Designing a minibinder for a Staphylococcus chromogenes protein

The target is a helix-turn-helix domain-containing protein from Staphylococcus chromogenes.

Target sequence: MKLIPNKKEIRKAMIDLDLSYQGLADEVGLSRAYLSRILNDQVPESVAYNVTQALGGGITKYFKAEYTSEEVELFKEFLKSGQKKLKAN

Starting binder: MKLTKKEKKEKLKKRVVKQLKELFGFHVFDNIDSSDLEEILEDMLDNEDSRFIFKLEVFLEKNPGEVEEILKEVKEED

Co-folded model of the target and the binder:
């Protein structure tokens, strides 16, 4: 899974919270320089999660996710298994 | 205070359970109460690692229409 930042939405949330890039970096436990760099490229999953927690809302508000076909098949298998288990109850 | 790996997985699991309850409750089950549904979903997620659970959370949030289509297909196949 690749996580591509939506900088517009991230900036909007930061403005709404009166949060600087330094403030966000402090919240997620990163240097400001590192945070700024990865927000222009791809973001590691743990960082994306922590940024979302700091800004509030859902992770897809701030990041576009790209999945492999293998990952999608795993999600389908999980959902099918869950639906089958719930039917059996 | 630091969160352990187990504690991080538990928080992630609870968020995903909440999303799944809405999806399965909407599509499938008149006769199962919320706590039983939650228990079954938590057991399923206990069998998965935290990386899978995180990816699933993102997928469920990003693709609600696609998730609903998957659940319809599974229901029809059965």
């Amino acid at each position: 899974m690749k996580l591509i930042p939506n900088k517009k939405e991230i900036r909007k949330a930061m403005i709404d919270l009166d949060l600087s890039y330094q403030g966000l970096a402090d919240e997620v436990g990163l240097s400001r320089a590192y945070l700024s760099r990865i927000l222009n490229d791809q973001v590691p999953e743990s960082v994306a999660y922590n940024v979302t927690q700091a800004l509030g809302g859902g992770i897809t508000k701030y990041f576009k996710a790209e999945y492999t076909s293998e990952e999608v098949e795993l999600f389908k298998e999980f959902l099918k298994s869950g639906q089958k288990k719930l039917k059996a109850n | 205070m630091k969160l352990t790996k187990k504690e991080k997985k538990e928080k992630l699991k609870k968020r995903v359970v909440k999303q799944l309850k809405e999806l399965f409750g909407f599509h499938v089950f008149d006769n199962i109460d919320s706590s039983d549904l939650e228990e079954i979903l938590e057991d399923m997620l206990d069998n998965e690692d935290s990386r899978f659970i995180f990816k699933l959370e993102v997928f469920l949030e990003k693709n609600p229409g696609e998730v609903e289509e998957i659940l319809k297909e599974v229901k029809e196949e059965d």

All structures and outcomes here are computed predictions, untested by experiment.

1. Problem: Do the binder replacements leucine 20 to glutamine, phenylalanine 54 to glutamine, phenylalanine 59 to valine and glutamate 61 to methionine give the target a stronger partner than the reference (the best design so far, initially the starting binder)? Solution: No, a weaker one is predicted. In the reference, Leu20 touches target Phe78, Phe54 touches target Met1, Leu3, Glu45, Tyr49 and Ile59, and Phe59 touches target Tyr67 and Phe75. The variant cannot be placed reliably, perhaps because it gives up hydrophobic packing.

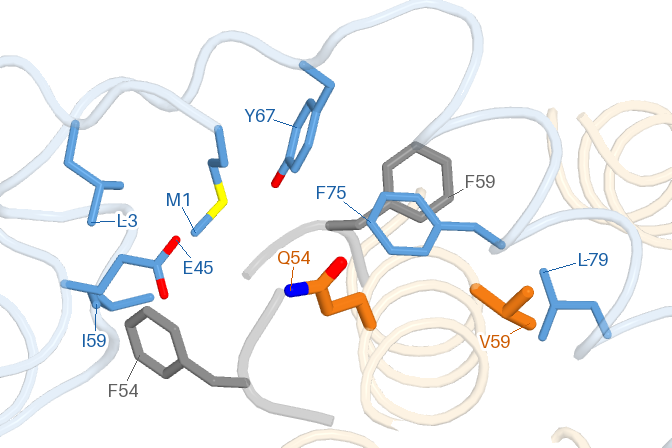
Phenylalanine 54 to glutamine and phenylalanine 59 to valine, overlaid on the reference pose, with old side chains gray, new ones orange and target residues, including Ile59 and Tyr67, blue. In every panel, a dashed line is a polar contact in that particular model; the text goes by what most predictions agree on, which may be fewer bonds.

2. Problem: Would arginine 51 to lysine, lysine 62 to glutamine and asparagine 63 to aspartate make a stronger or weaker candidate? Solution: Far stronger, the prediction suggests, and it becomes the reference. Where Lys62 rested against target Thr60, Gln62 hydrogen-bonds to the target's Ala65 backbone and Tyr67. Binder Asp63 also bonds to that tyrosine, while position 51 has no stable contact either way. The new hydrogen bonds plausibly explain the gain.

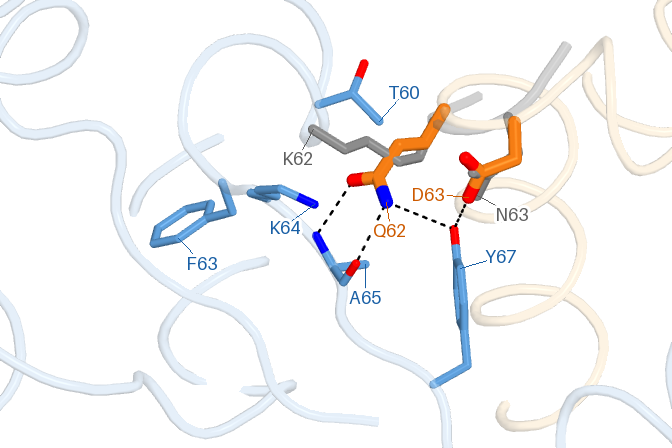
Lysine 62 to glutamine and asparagine 63 to aspartate, with target Thr60, Ala65 and Tyr67.

3. Problem: What happens to binding with phenylalanine 24 to asparagine, phenylalanine 59 to glutamine, glutamate 61 to serine and leucine 71 to isoleucine? Solution: Predicted binding deteriorates sharply. No dependable complex emerges. Polar amides replace Phe24, which lay against target Leu79, Gly82, Gln83 and Leu86, and Phe59, which met the target's aromatic rings, but the effects cannot be separated.

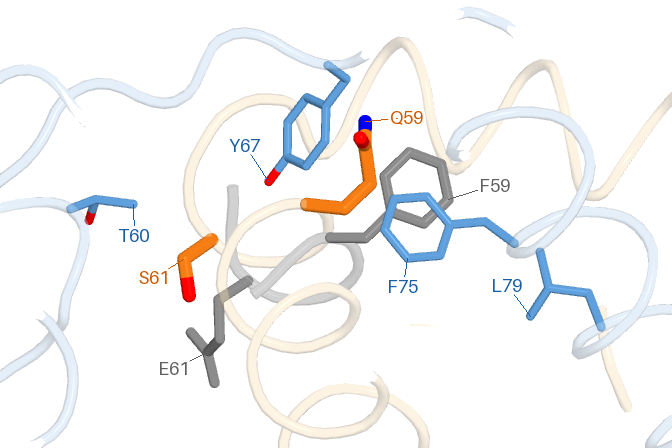
Phenylalanine 59 to glutamine and glutamate 61 to serine, with target Thr60, Tyr67 and Phe75.

4. Problem: Is the binder worse after leucine 3 to glutamate, lysine 55 to serine and valine 74 to isoleucine? Solution: No, it is predicted to bind about the same, so the reference stays. Ser55 loses lysine's salt bridge to target Glu71, the larger Ile74 reaches target Leu79, and Glu3 finds no lasting partner. Loss and gain may cancel.

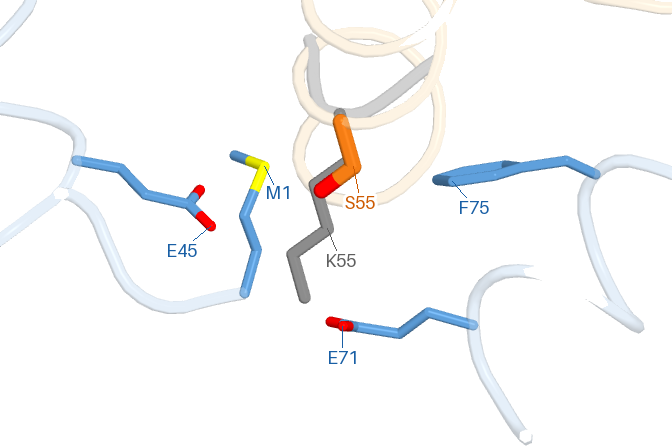
Lysine 55 to serine, with target Met1, Glu71 and Phe75.

5. Problem: Do phenylalanine 29 to leucine, lysine 55 to leucine, isoleucine 70 to alanine and leucine 71 to lysine give the target a stronger partner? Solution: No, a far weaker one is predicted. Its placement is uncertain. Leu55 cannot form a salt bridge, and the other replacements shrink or charge side chains that lay along the target helix from Lys76 to Lys87, possibly loosening that packing.

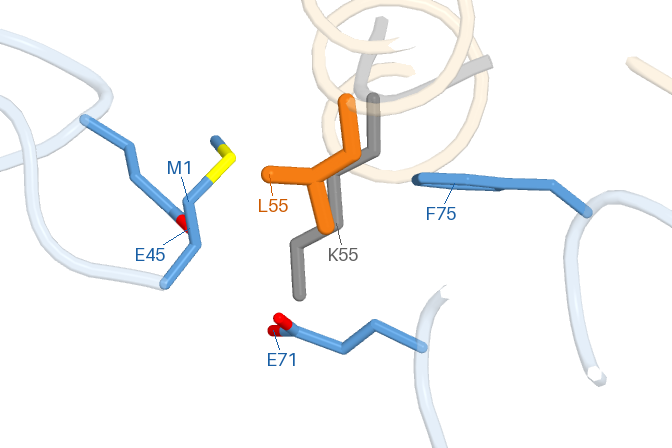
Lysine 55 to leucine, with target Met1, Glu71 and Phe75.

6. Problem: Would isoleucine 40 to valine make a stronger or weaker candidate? Solution: Neither; it is modelled as equivalent and is not kept. In binder helix 2, Val40 retains contact with target Leu86 and adds target Lys85, so a slightly smaller hydrophobic group seems sufficient.

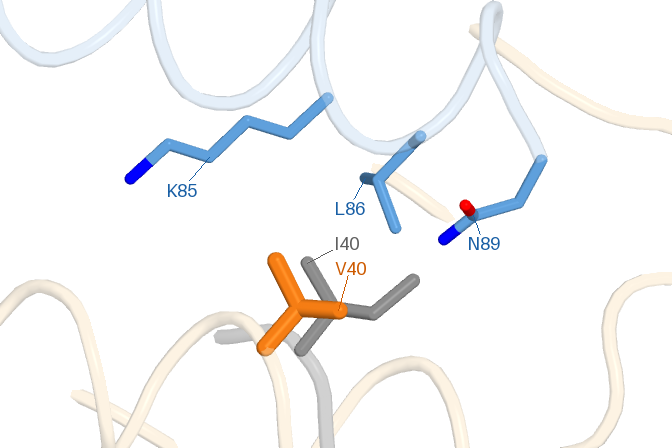
Isoleucine 40 to valine, with target Lys85 and Leu86.

7. Problem: What happens to binding with aspartate 36 to lysine, leucine 41 to phenylalanine, valine 74 to isoleucine and lysine 75 to isoleucine? Solution: Predicted binding improves, making this the reference. Previously unengaged positions in helix 2 join the interface: Lys36 meets target Asn89, and Phe41 meets target Phe78 and Gly82. In helix 4, Ile74 adds target Leu79 and Ile75 settles against target Gln83. Broader packing probably helps, though no replacement is isolated.

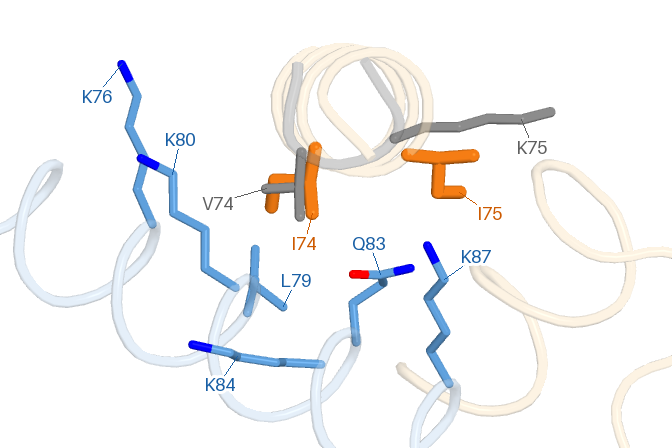
Valine 74 to isoleucine and lysine 75 to isoleucine, with target Leu79, Lys80 and Gln83.

8. Problem: Is the binder worse after phenylalanine 41 to tyrosine, glutamine 62 to methionine and aspartate 78 to glutamate? Solution: Yes, it is predicted to bind far worse. Without a trustworthy structure, explanations are tentative. Methionine lacks glutamine's hydrogen-bonding amide, Tyr41 adds a hydroxyl where phenylalanine met target Phe78 and Gly82, and the longer Glu78 may disturb the salt bridge to target Lys87.

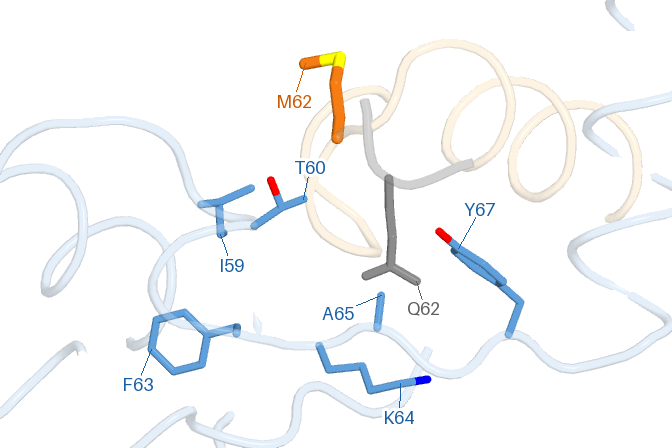
Glutamine 62 to methionine, overlaid on the reference pose, with target Ala65 and Tyr67.

9. Problem: Does methionine 44 to glutamine give the target a stronger partner? Solution: No, an equivalent one is predicted, and methionine stays. Met44 lies against target Phe78, Ser81, Gly82 and Lys85. Gln44 packs less widely but hydrogen-bonds to the target backbone at Phe78 and Gly82, apparently an even trade.

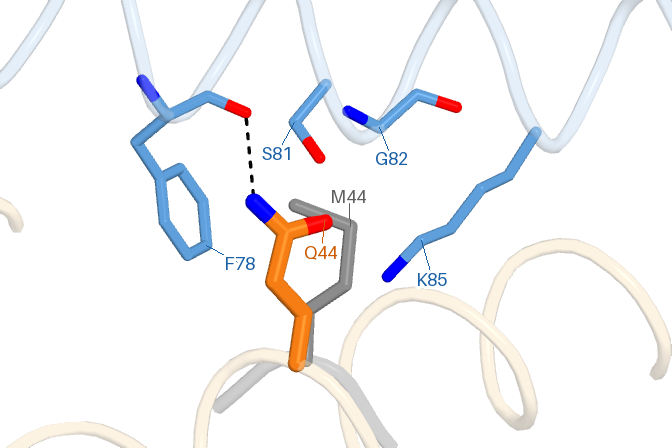
Methionine 44 to glutamine, with target Phe78 and Gly82.

10. Problem: Would leucine 3 to glutamate alone make a stronger or weaker candidate? Solution: Far stronger, by prediction, and it becomes the reference. Binder Leu3 had no regular partner, whereas Glu3 rests against target Tyr49 and hydrogen-bonds to it, as suits a carboxylate near a tyrosine hydroxyl. The same replacement makes no such contact in trial 4, so its value seems to depend on the rest of the binder.

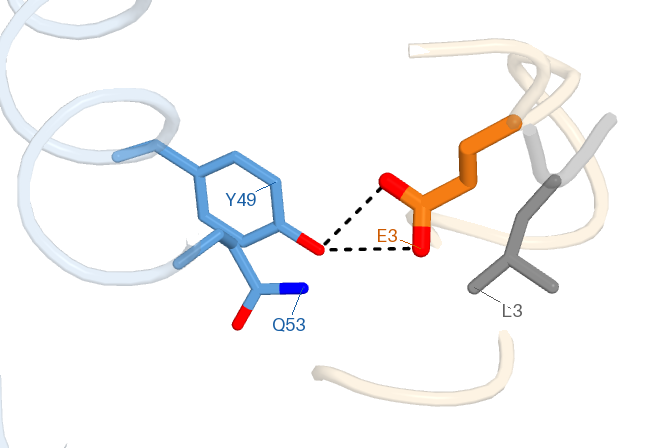
Leucine 3 to glutamate, with target Tyr49 and Gln53.

11. Problem: What happens to binding with phenylalanine 59 to lysine, isoleucine 70 to valine and leucine 71 to tyrosine? Solution: Predicted binding deteriorates. Lys59 still touches target Tyr67 and Phe75, position 70 shifts from target Lys76 to Leu79, and position 71 trades target Leu79 for a hydrogen bond to Gln83. Elsewhere, binder Glu3 and Lys8 release target Tyr49, which may contribute alongside the missing ring at 59.

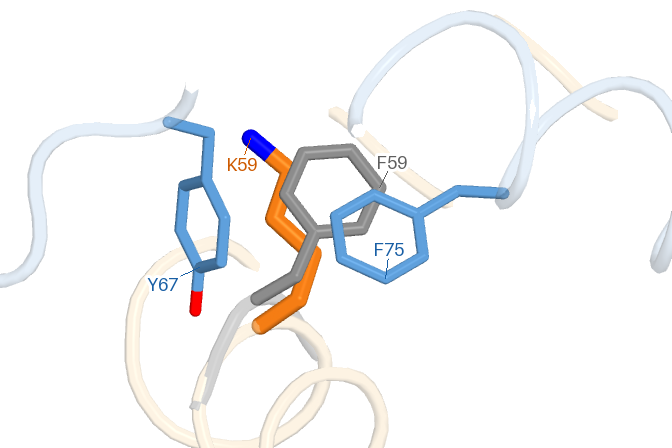
Phenylalanine 59 to lysine, with target Tyr67 and Phe75.

12. Problem: Is the binder worse after leucine 56 to threonine? Solution: No, computed binding is about the same, and leucine stays. The smaller Thr56 in helix 3 keeps target Phe75 but loses target Phe78. Binder Leu20 picks up that ring and Lys11 hydrogen-bonds to target Gln53, perhaps compensating.

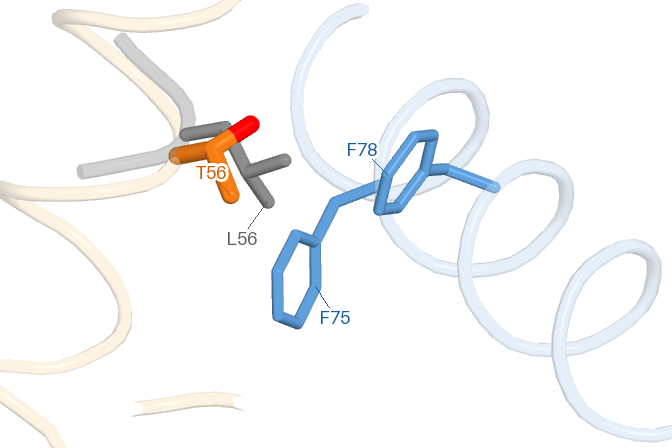
Leucine 56 to threonine, with target Phe75 and Phe78.

13. Problem: Does phenylalanine 24 to asparagine give the target a stronger partner? Solution: No, an equivalent one is expected, and the reference stands. Asn24 gives up target Gln83 and Leu86, but binder Phe29 takes over the leucine contact. This suggests that the other replacements matter more in trial 3, although the reference there differs.

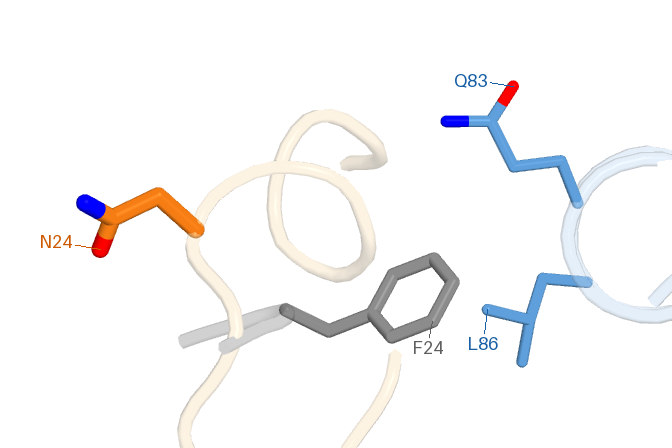
Phenylalanine 24 to asparagine, with target Gln83 and Leu86.

14. Problem: Would leucine 12 to valine, isoleucine 40 to valine and phenylalanine 59 to leucine make a stronger or weaker candidate? Solution: Weaker, the prediction suggests. Val12 only grazes target Tyr49, where leucine packed, while Val40 and Leu59 keep their neighbours. Binder Gln62 also loses its hydrogen bond to target Tyr67. Since Val40 is neutral in trial 6, positions 12 and 59 are likelier causes.

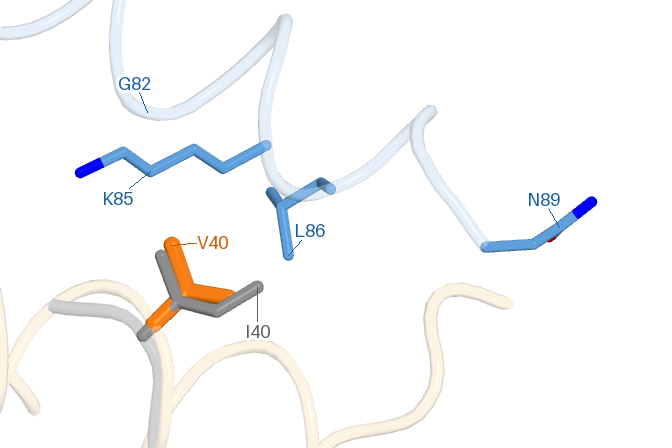
Isoleucine 40 to valine, with target Gly82, Lys85 and Leu86.

15. Problem: What happens to binding with arginine 15 to tyrosine, glutamate 61 to arginine and glutamate 77 to tyrosine? Solution: Predicted binding stays level, and the reference is unchanged. The hydrogen bonds from Arg15 to target Gln53 and from Glu61 to target Thr60 disappear, as does Glu77's salt bridge to target Lys80. These links seem dispensable, perhaps because water competes for them.

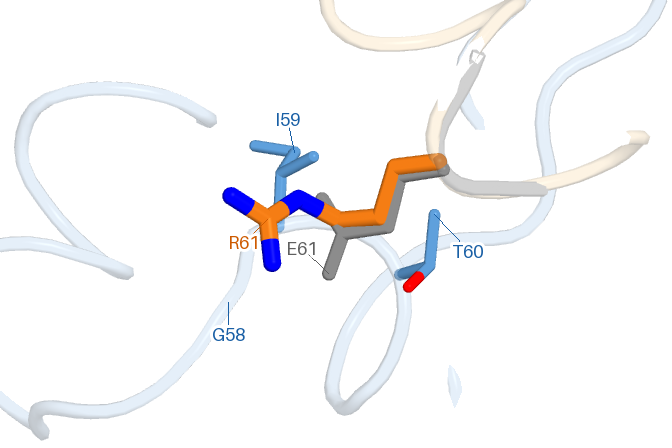
Glutamate 61 to arginine, with target Gly58, Ile59 and Thr60.

16. Problem: Is the binder worse after leucine 12 to valine, arginine 15 to tyrosine and isoleucine 40 to lysine? Solution: Yes, predicted binding is far worse. Val12 scarcely reaches target Tyr49, Tyr15 leaves target Gln53, and Lys40 keeps target Leu86 but loses Lys85. Binder Phe41 also comes away from target Phe78 and Gly82. Repulsion between the lysines may unsettle helix 2, though that effect is not isolated.

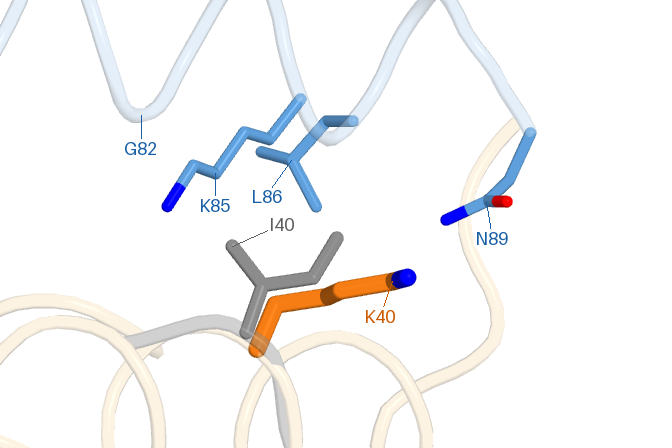
Isoleucine 40 to lysine, with target Lys85 and Leu86.

The best design overall comes from trial 10, carries the replacements of trials 2, 7 and 10, and is predicted to bind far better than the start.

Final binder: MKETKKEKKEKLKKRVVKQLKELFGFHVFDNIDSSKLEEIFEDMLDNEDSKFIFKLEVFLEQDPGEVEEILKEIIEED

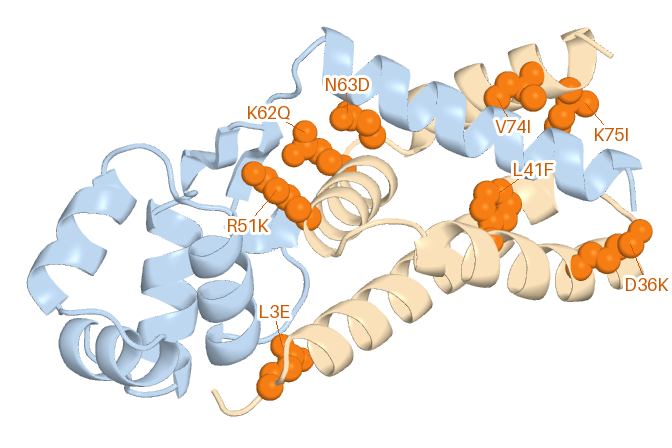
The final complex, target pale blue and binder pale orange, with side chains that differ from the start as orange spheres.

The predictions favor a hydrophobic centre: binder Phe41, Phe52, Leu56 and Phe59 around target Phe75 and Phe78, Phe54 and Val58 against target Ile59, and Leu71 and Ile74 against target Leu79. Around it, they favor hydrogen-bonding side chains at the target's tyrosines. Binder Glu3, with Leu12 packing alongside, engages target Tyr49, while binder Gln62 and Asp63 engage target Tyr67.

They tolerate, in separate trials, valine at binder position 40, polar residues at 24, 44 or 56, and loss of the polar links at 15, 61 and 77. They disfavor variants that replace binder Phe59, Leu71 or Gln62, shorten Leu12, or put lysine at 40, although each of these cautions rests on replacements made in combination.